User: The target is a BadF/BadG/BcrA/BcrD ATPase family protein from Bacillaceae.

Target sequence: MIAHAALLKGEDGILTISGTGSISVGINKDLQCACGGWGHILGDEGSGYWIALQAFIQMCREDDYGLPVSPLSKEILEKLHYYNIPEIKKFVYSASKGEIASFVPIVVDQASKGNELAQIILIKAGEHLAQTTLSVYKKCHFHDNIKVAAKGSILTNIPLVRDTFVKTIKKYKPDTTFILKDTSSTLGCYYLALKSMNKES

Starting nanobody (VHH) sequence: EVQLLESGGGLVQPGGSLRLSCAASGRSISESYMAWFRQAPGKERELVSEIYYGGFKKYADSVKGRFTISRDNSKNTLYLQMNSLKPEDTAVYYCNALLLEGGIFGSYWGQGTLVTVSS

Here is the predicted structure of the unmutated complex.
């Protein structure tokens, strides 16, 4: 099976995906590698689920410290139709991964309005995705002039995540070419590679 | 063609101030990640300060409270205000921008401007 270079138009490289969950997959000739893809309990650092979860965790800290309800917490409470932070517990422990990840737009909106914690959450997400990608660089024995394709709404639609992802990788691998264009053939080759490595979520 | 041109370096005594400019041409920098780096002789280039999409700013610990990064979108220019300068701040200062075009990132660097802090 070719874990096919349609990921990268017939070339070796890395595909990093961040949507509800996250994973990085590398193809270096005959070698196929994956890092991440452990799911929301064991991993998914930098995914939509992870981002939203950090916002919920911050709400808990606000309540623990007796702080005023922040604009970020207020927007989350309004979406949930809740009045008090402690009420989020019943939602978070019963919600699906996708339902939790649906709160990412609130974090993004707050970051665009200058909320520093929201900005830090998104930057840390980009750093985590970059670290997972750099782990694939090592595991797949990449050397020079590697293409990294980025997929999924978290990486392609959130500038703080996207820019942090790129700058963090370039710090260690400055010759990397980054591709953020969406191609459906790339996604198909990625799924075939995941199935061959038994890491499909 | 994107170009970044630094200016404002020079010789200054300890405790003095300088303002570096990075004029961009070819593309708007208004929503781009931009950064200042510096490289002292014989040392690796290090990150000094950065400004993200949406205006979030970060500083290296060694310059916090002394340096201020800012951006003037009407002049398409990035600035670094450097106050309370120390001999350790002596370096060539470089401007960096990450610009996205057509789904591909370009990483752009200026030629650098020398800052010398000495008596």
């Amino acid at each position: 099976m070719i874990a096919h270079a349609a990921l990268l138009k017939g070339e070796d490289g890395i595909l990093t995906i961040s949507g509800t969950g996250s994973i990085s997959v590398g193809i270096n000739k005959d070698l196929q590698c994956a890092c991440g893809g452990w799911g929301h309990i064991l991993g998914d650092e930098g995914s939509g689920y992870w981002i939203a979860l950090q916002a919920f965790i911050q709400m808990c800290r606000e309540d623990d410290y007796g702080l005023p309800v922040s604009p970020l917490s207020k927007e989350i409470l309004e979406k949930l139709h809740y009045y008090n932070i402690p009420e989020i517990k019943k939602f978070v422990y019963s919600a699906s991964k996708g339902e939790i990840a649906s709160f990412v737009p609130i974090v993004v909106d707050q970051a665009s309005k200058g909320n520093e914690l929201a900005q830090i959450i998104l930057i840390k997400a980009g750093e985590h995705l970059a670290q997972t990608t750099l782990s694939v660089y090592k595991k797949c024995h990449f050397h020079d002039n590697i293409k990294v394709a980025a997929k999924g709404s978290i990486l392609t639609n959130i500038p703080l995540v996207r820019d942090t992802f790129v700058k963090t990788i370039k710090k260690y691998k400055p010759d990397t070419t980054f591709i953020l264009k969406d191609t459906s053939s790339t996604l198909g080759c990625y799924y075939l590679a995941l199935k061959s490595m038994n890491k499909e979520s | 063609e994107v170009q970044l041109l630094e200016s404002g370096g020079g010789l200054v005594q300890p405790g003095g101030s300088l303002r570096l400019s990075c004029a961009a041409s070819g593309r708007s920098i208004s929503e781009s990640y931009m950064a200042w780096f510096r490289q002292a002789p014989g040392k690796e280039r290090e990150l000094v300060s950065e400004i993200y999409y949406g205006g979030f700013k970060k500083y290296a610990d060694s310059v916090k409270g002394r340096f201020t990064i800012s951006r003037d979108n009407s002049k398409n220019t990035l600035y670094l205000q450097m106050n309370s300068l120390k001999p350790e701040d002596t370096a060539v200062y470089y401007c960096n921008a990450l610009l996205l075009e057509g789904g591909i990132f370009g990483s752009y660097w200026g030629q650098g401007t020398l800052v010398t802090v000495s008596s």

Advisor: Every structure and binding outcome here is a computed prediction, with nothing measured in an assay.

User: The first candidate is p.Ile104Pro in the binder's CDR3, numbering each chain sequentially. Ile104 only grazes target Phe178. Does the change make the nanobody a weaker binder?

Advisor: Yes, it is predicted to be far weaker, so the starting design remains the reference. The candidate cannot be placed reliably on the target. With so little contact to lose, the likely cause is proline restricting the loop's backbone.

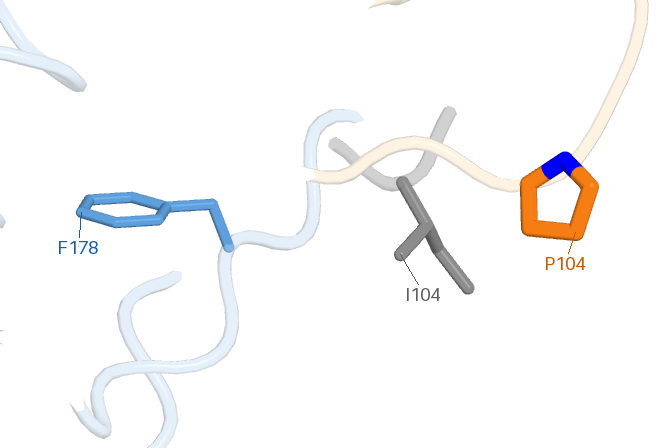
Close-up of p.Ile104Pro laid onto the reference pose, with the old side chain gray, the new one orange and target Phe178 blue. The close-ups each come from a single predicted structure, whose polar contacts are dashed; only those that persist from model to model count as bonds in the text.

User: In CDR2, binder Phe56 lies against target Glu116, Gln119, Ile120 and Ile123. Does p.Phe56Ile improve complementarity at the interface?

Advisor: No, predicted binding worsens, and Phe56 stays. Isoleucine keeps target Gln119 and Ile123 and reaches Leu160, but gives up Glu116 and Ile120. A broad ring probably covers this helical surface better than a short, branched chain.

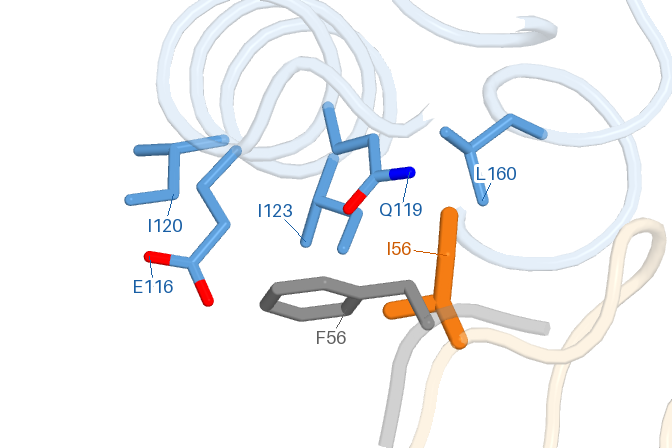
The p.Phe56Ile change with target Glu116, Gln119, Ile120, Ile123 and Leu160.

User: Binder Tyr53, also in CDR2, rests on target Pro159. Is p.Tyr53Leu an upgrade?

Advisor: No, it is a large predicted downgrade and is dropped. No dependable bound arrangement emerges. The contacts do not show why, though hydrophobicity alone seems insufficient at this position.

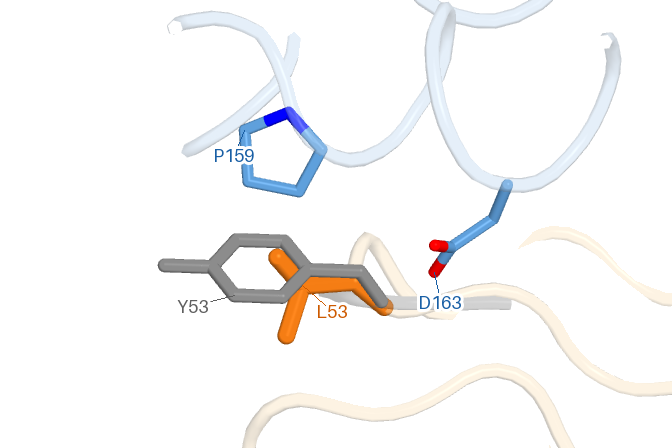
The p.Tyr53Leu change beside target Pro159 and Asp163.

User: In CDR1, binder Tyr33 sits against target Asp163 and Lys167. Should p.Tyr33Ser be avoided?

Advisor: Yes, predicted binding drops sharply, so Tyr33 is kept. The nanobody's placement becomes uncertain. Serine retains a hydroxyl but lacks the ring, which probably gives those target side chains a broad surface to lie against.

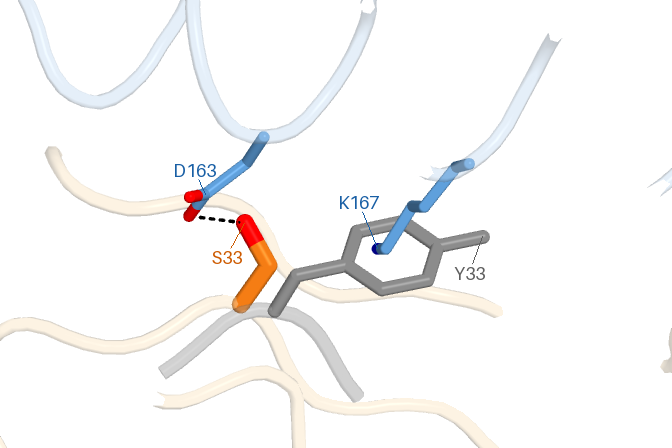
The p.Tyr33Ser change with target Asp163 and Lys167.

User: Back at binder Tyr53, which touches target Pro159, does p.Tyr53Pro weaken binding?

Advisor: No, binding is predicted to be stronger, and this candidate becomes the reference. Pro53 keeps target Pro159 and adds Leu160 and Asp163, while binder Phe105 also gains contact with Asp163. Proline's compact ring may fit closely against this helix and hold CDR2 in a suitable turn, which leucine would not do.

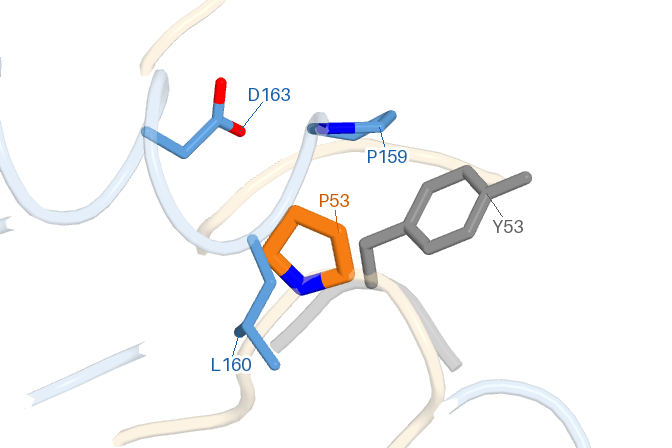
The p.Tyr53Pro change with target Pro159, Leu160 and Asp163.

User: Binder Leu100 in CDR3 leans on target Arg162. Does p.Leu100Tyr make the surfaces fit better?

Advisor: No, modelled binding is far worse, and Leu100 stays. Tyrosine keeps target Arg162 and adds Leu180, but binder Phe105 loses its contact with target Phe178. The larger ring may crowd its CDR3 neighbors, though the contacts alone do not explain so large a drop.

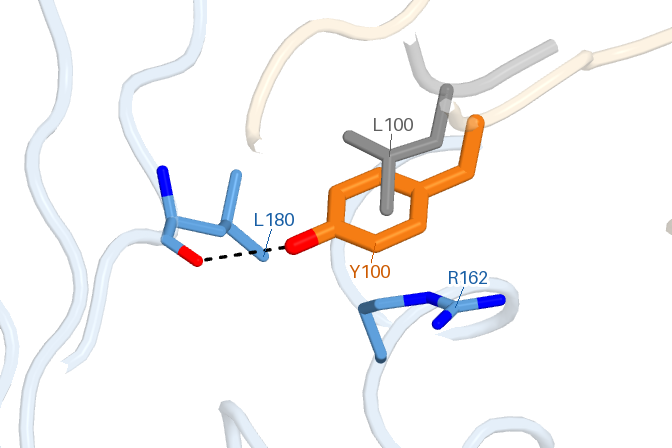
The p.Leu100Tyr change beside target Arg162 and Leu180.

User: Binder Gly54 in CDR2 hardly reaches target Gln119. Is p.Gly54Phe an upgrade?

Advisor: Yes, it is a predicted upgrade, and the reference now carries both Pro53 and Phe54. The new ring settles against target Val108, Ala111, Ser112 and Leu160, and the residue's backbone forms a hydrogen bond to target Gln119. Phenylalanine likely covers a mostly nonpolar patch between helices that glycine leaves open.

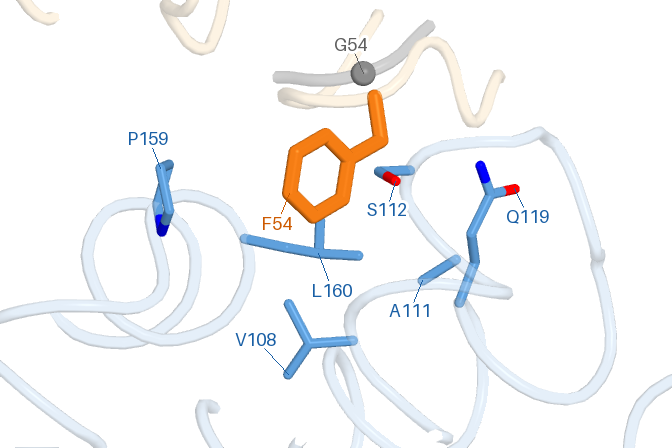
The p.Gly54Phe change among target Val108, Ala111, Ser112, Gln119 and Leu160.

User: Binder Tyr52 in CDR2 contacts target Ile123, Leu160 and Thr164 and hydrogen-bonds to Lys167. Should p.Tyr52Ser be avoided?

Advisor: Yes, computed binding falls steeply, so Tyr52 remains. The candidate has no trustworthy position on the target. Serine is presumably too short to do tyrosine's double job of covering nonpolar side chains and reaching the lysine.

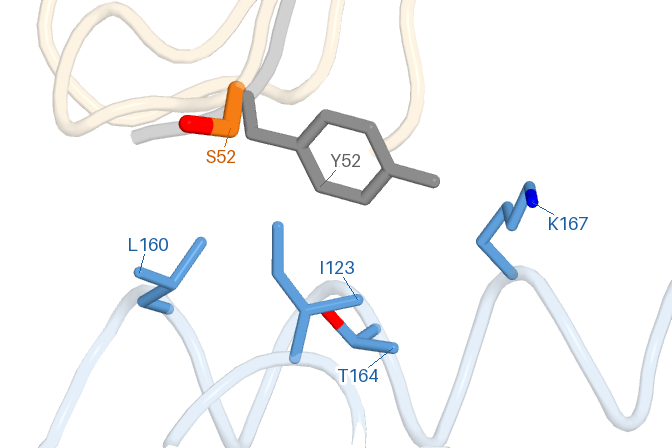
The p.Tyr52Ser change laid onto the reference pose, with target Ile123, Leu160, Thr164 and Lys167.

User: Binder Phe56 still covers target Glu116, Gln119, Ile120 and Ile123. Does p.Phe56Tyr make this a weaker binder?

Advisor: No, predicted binding is about the same, and the reference keeps Phe56. Tyrosine touches the same target residues. Taken with the isoleucine result, this suggests that the aromatic ring matters and the hydroxyl adds little.

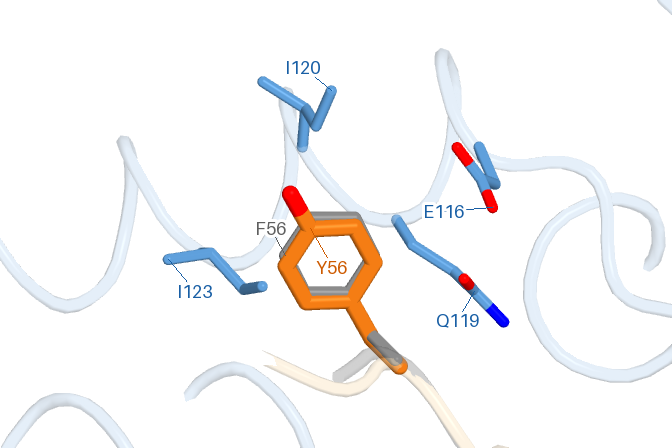
The p.Phe56Tyr change with target Glu116, Gln119, Ile120 and Ile123.

User: Binder Pro53 nestles against target Pro159, Leu160 and Asp163. Does p.Pro53Ser improve complementarity?

Advisor: No, binding is predicted to worsen greatly, so Pro53 stays. Serine trades that packing for a hydrogen bond to the backbone of target Leu160. Binder Tyr33 also loses its backbone hydrogen bond to target Asp163, and binder Phe54 loses target Val108. These wider losses suggest that proline helps position other binder residues as well as making its own contacts.

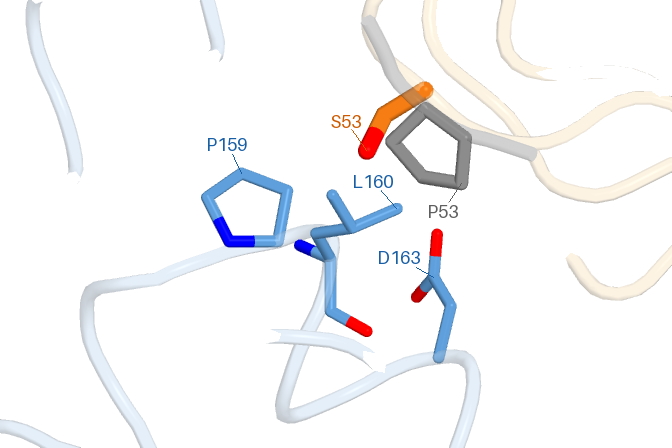
The p.Pro53Ser change beside target Pro159, Leu160 and Asp163.

User: Binder Phe54 contacts target Val108, Ala111, Ser112 and Leu160, with a backbone hydrogen bond to Gln119. Is p.Phe54Val an upgrade?

Advisor: No, it is a severe predicted downgrade and is not kept. The model finds no convincing complex. Valine branches right beside the backbone and may strain a turn that accepts both glycine and phenylalanine.

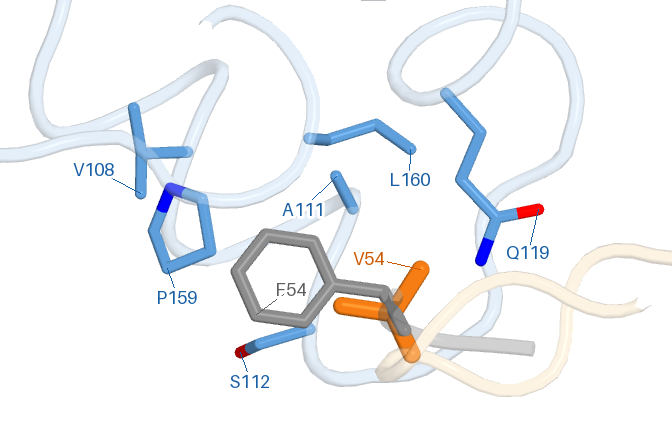
The p.Phe54Val change among target Val108, Ala111, Ser112, Gln119 and Leu160.

User: Binder Tyr33 lies against target Asp163 and Lys167, and its backbone hydrogen-bonds to Asp163. Is p.Tyr33Asp a change to avoid?

Advisor: Yes, expected binding drops heavily, and the reference stands. As with serine here, the bound position is unresolved. Losing the ring is the likely shared cause, and a negative charge near target Asp163 may add repulsion.

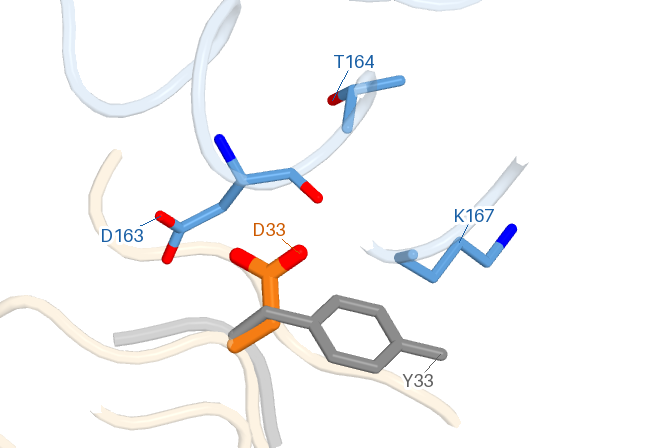
The p.Tyr33Asp change laid onto the reference pose, with target Asp163, Thr164 and Lys167.

User: Binder Ile104 now just brushes target Thr177 and Phe178. Does p.Ile104Val weaken binding?

Advisor: No, predicted binding is essentially unchanged, and Ile104 stays. Valine still skims target Phe178, while binder Leu98 loses contact with target Val166 at no evident cost. Side chain size seems to matter little here, which fits a backbone explanation for the proline result.

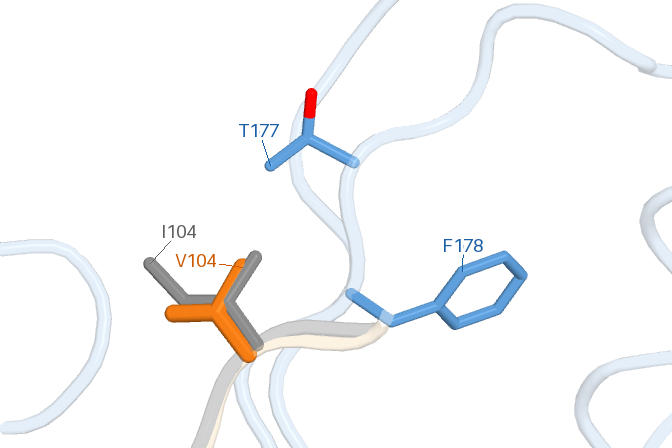
The p.Ile104Val change beside target Thr177 and Phe178.

User: Binder Phe54 spans target Val108, Ala111, Ser112 and Leu160, its backbone bonded to Gln119. Does p.Phe54Leu improve the fit?

Advisor: No, modelled binding worsens, though less than with valine, and Phe54 remains. Leucine keeps target Ala111 and Ser112 but loses Val108, Leu160 and the hydrogen bond to Gln119. It probably suits the turn yet cannot span the patch as a flat ring does.

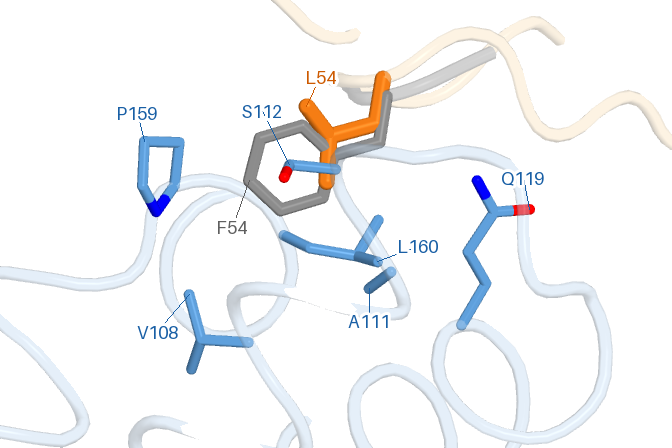
The p.Phe54Leu change among target Val108, Ala111, Ser112, Gln119 and Leu160.

User: In CDR3, binder Phe105 touches target Arg162, Asp163, Val166, Phe178 and Leu180. Is p.Phe105Val an upgrade?

Advisor: Yes, it is a predicted upgrade, so Val105 joins Pro53 and Phe54 in the reference. Valine keeps target Arg162, Val166 and Leu180, and its backbone now hydrogen-bonds to that of Phe178. Binder Leu98 picks up the contact with target Asp163. A smaller residue that favors extended backbones may let CDR3 lie closer to the target's strand.

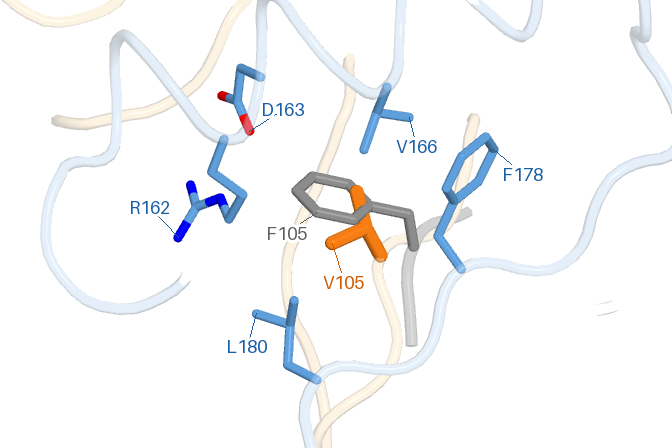
The p.Phe105Val change with target Arg162, Asp163, Val166, Phe178 and Leu180.

User: In this reference, binder Phe56 again meets target Glu116, Gln119, Ile120 and Ile123. Should p.Phe56Tyr be avoided here?

Advisor: Not necessarily; it is predicted to be roughly neutral, although it is not carried forward. Tyrosine makes the same contacts, while binder Val105 loses touch with target Leu180. Either ring appears to serve on this helix.

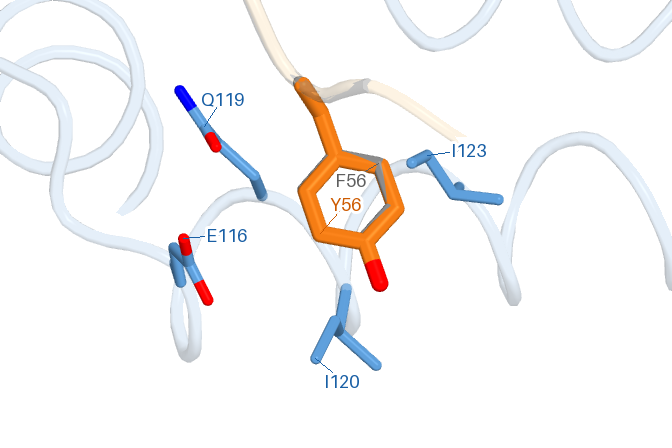
The p.Phe56Tyr change beside target Glu116, Gln119, Ile120 and Ile123.

User: Binder Phe54 retains target Val108, Ala111, Ser112 and Leu160, plus its backbone hydrogen bond to Gln119. Does p.Phe54Ile make the nanobody a weaker binder?

Advisor: Yes, far weaker in the prediction, so Phe54 stays. The candidate cannot be positioned with any certainty. Isoleucine is the size of leucine but fares like valine, which points to branching beside the backbone as the likely problem.

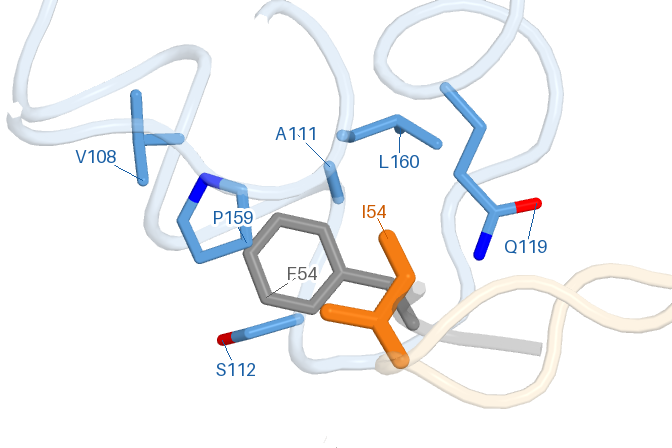
The p.Phe54Ile change among target Val108, Ala111, Ser112, Gln119 and Leu160.

User: Binder Gly103 in CDR3 forms a hydrogen bond with target Leu180, backbone to backbone. Does p.Gly103Gln improve complementarity?

Advisor: No, computed binding is about the same, and Gly103 is kept. Glutamine preserves the hydrogen bond, while binder Leu100 loses contact with target Arg162. The bond uses only main-chain atoms, which probably explains why the added side chain makes little difference.

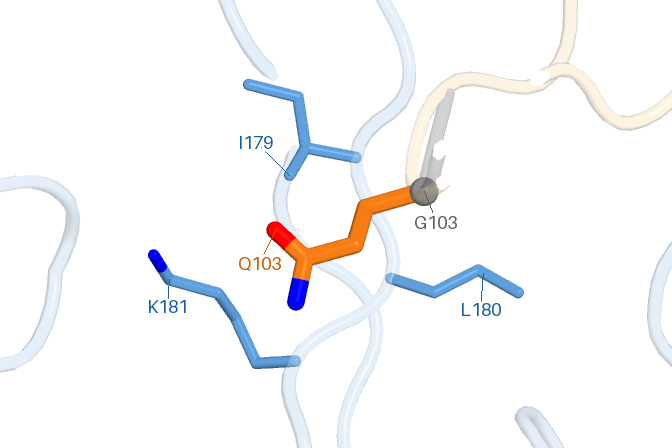
The p.Gly103Gln change with target Ile179, Leu180 and Lys181.

User: Which design is best overall?

Advisor: It is the one combining p.Tyr53Pro, p.Gly54Phe and p.Phe105Val. It is predicted to bind far better than the starting nanobody, and its interface is modelled with confidence.

Final sequence: EVQLLESGGGLVQPGGSLRLSCAASGRSISESYMAWFRQAPGKERELVSEIYPFGFKKYADSVKGRFTISRDNSKNTLYLQMNSLKPEDTAVYYCNALLLEGGIVGSYWGQGTLVTVSS

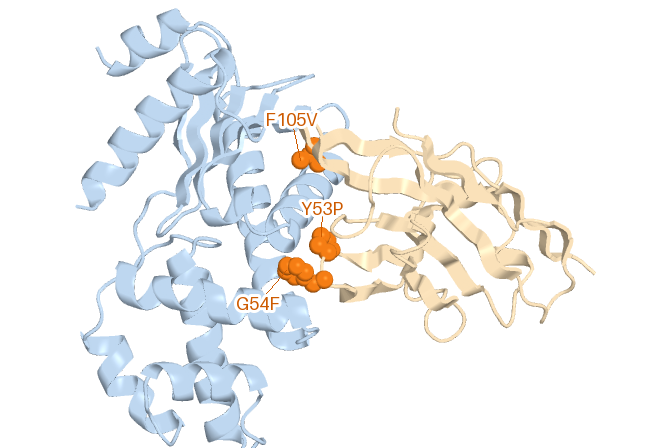
The whole final complex, with the target pale blue, the binder pale orange and the side chains that differ from the start as orange spheres.

User: What does this target want from a binder?

Advisor: The predictions favor a CDR2 that lays rings against the target's helices. Binder Tyr52 bridges target Ile123, Leu160, Thr164 and Lys167, and compact, rigid Pro53 fits against target Pro159, Leu160 and Asp163. Binder Phe54 covers the patch around target Val108 and Ala111, while position 56 takes phenylalanine or tyrosine over target Ile120 and Ile123. In CDR1, tyrosine is favored at position 33, against target Asp163 and Lys167. Binder Glu50 forms a salt bridge with that lysine, though no candidate tests its importance.

In CDR3, the predictions favor moderate aliphatic side chains, Leu100 and Val105, near target Arg162 and Leu180, along with backbone hydrogen bonds to target Phe178 and Leu180. The binder tolerates glutamine at 103 and valine at 104 without clear gain.

They disfavor small polar replacements for binder Tyr33 or Tyr52, leucine or serine at 53, isoleucine at 56, tyrosine at 100 and proline at 104. At position 54, leucine lowers predicted binding, and valine or isoleucine lowers it much further, so shape appears to count for more there than hydrophobicity alone.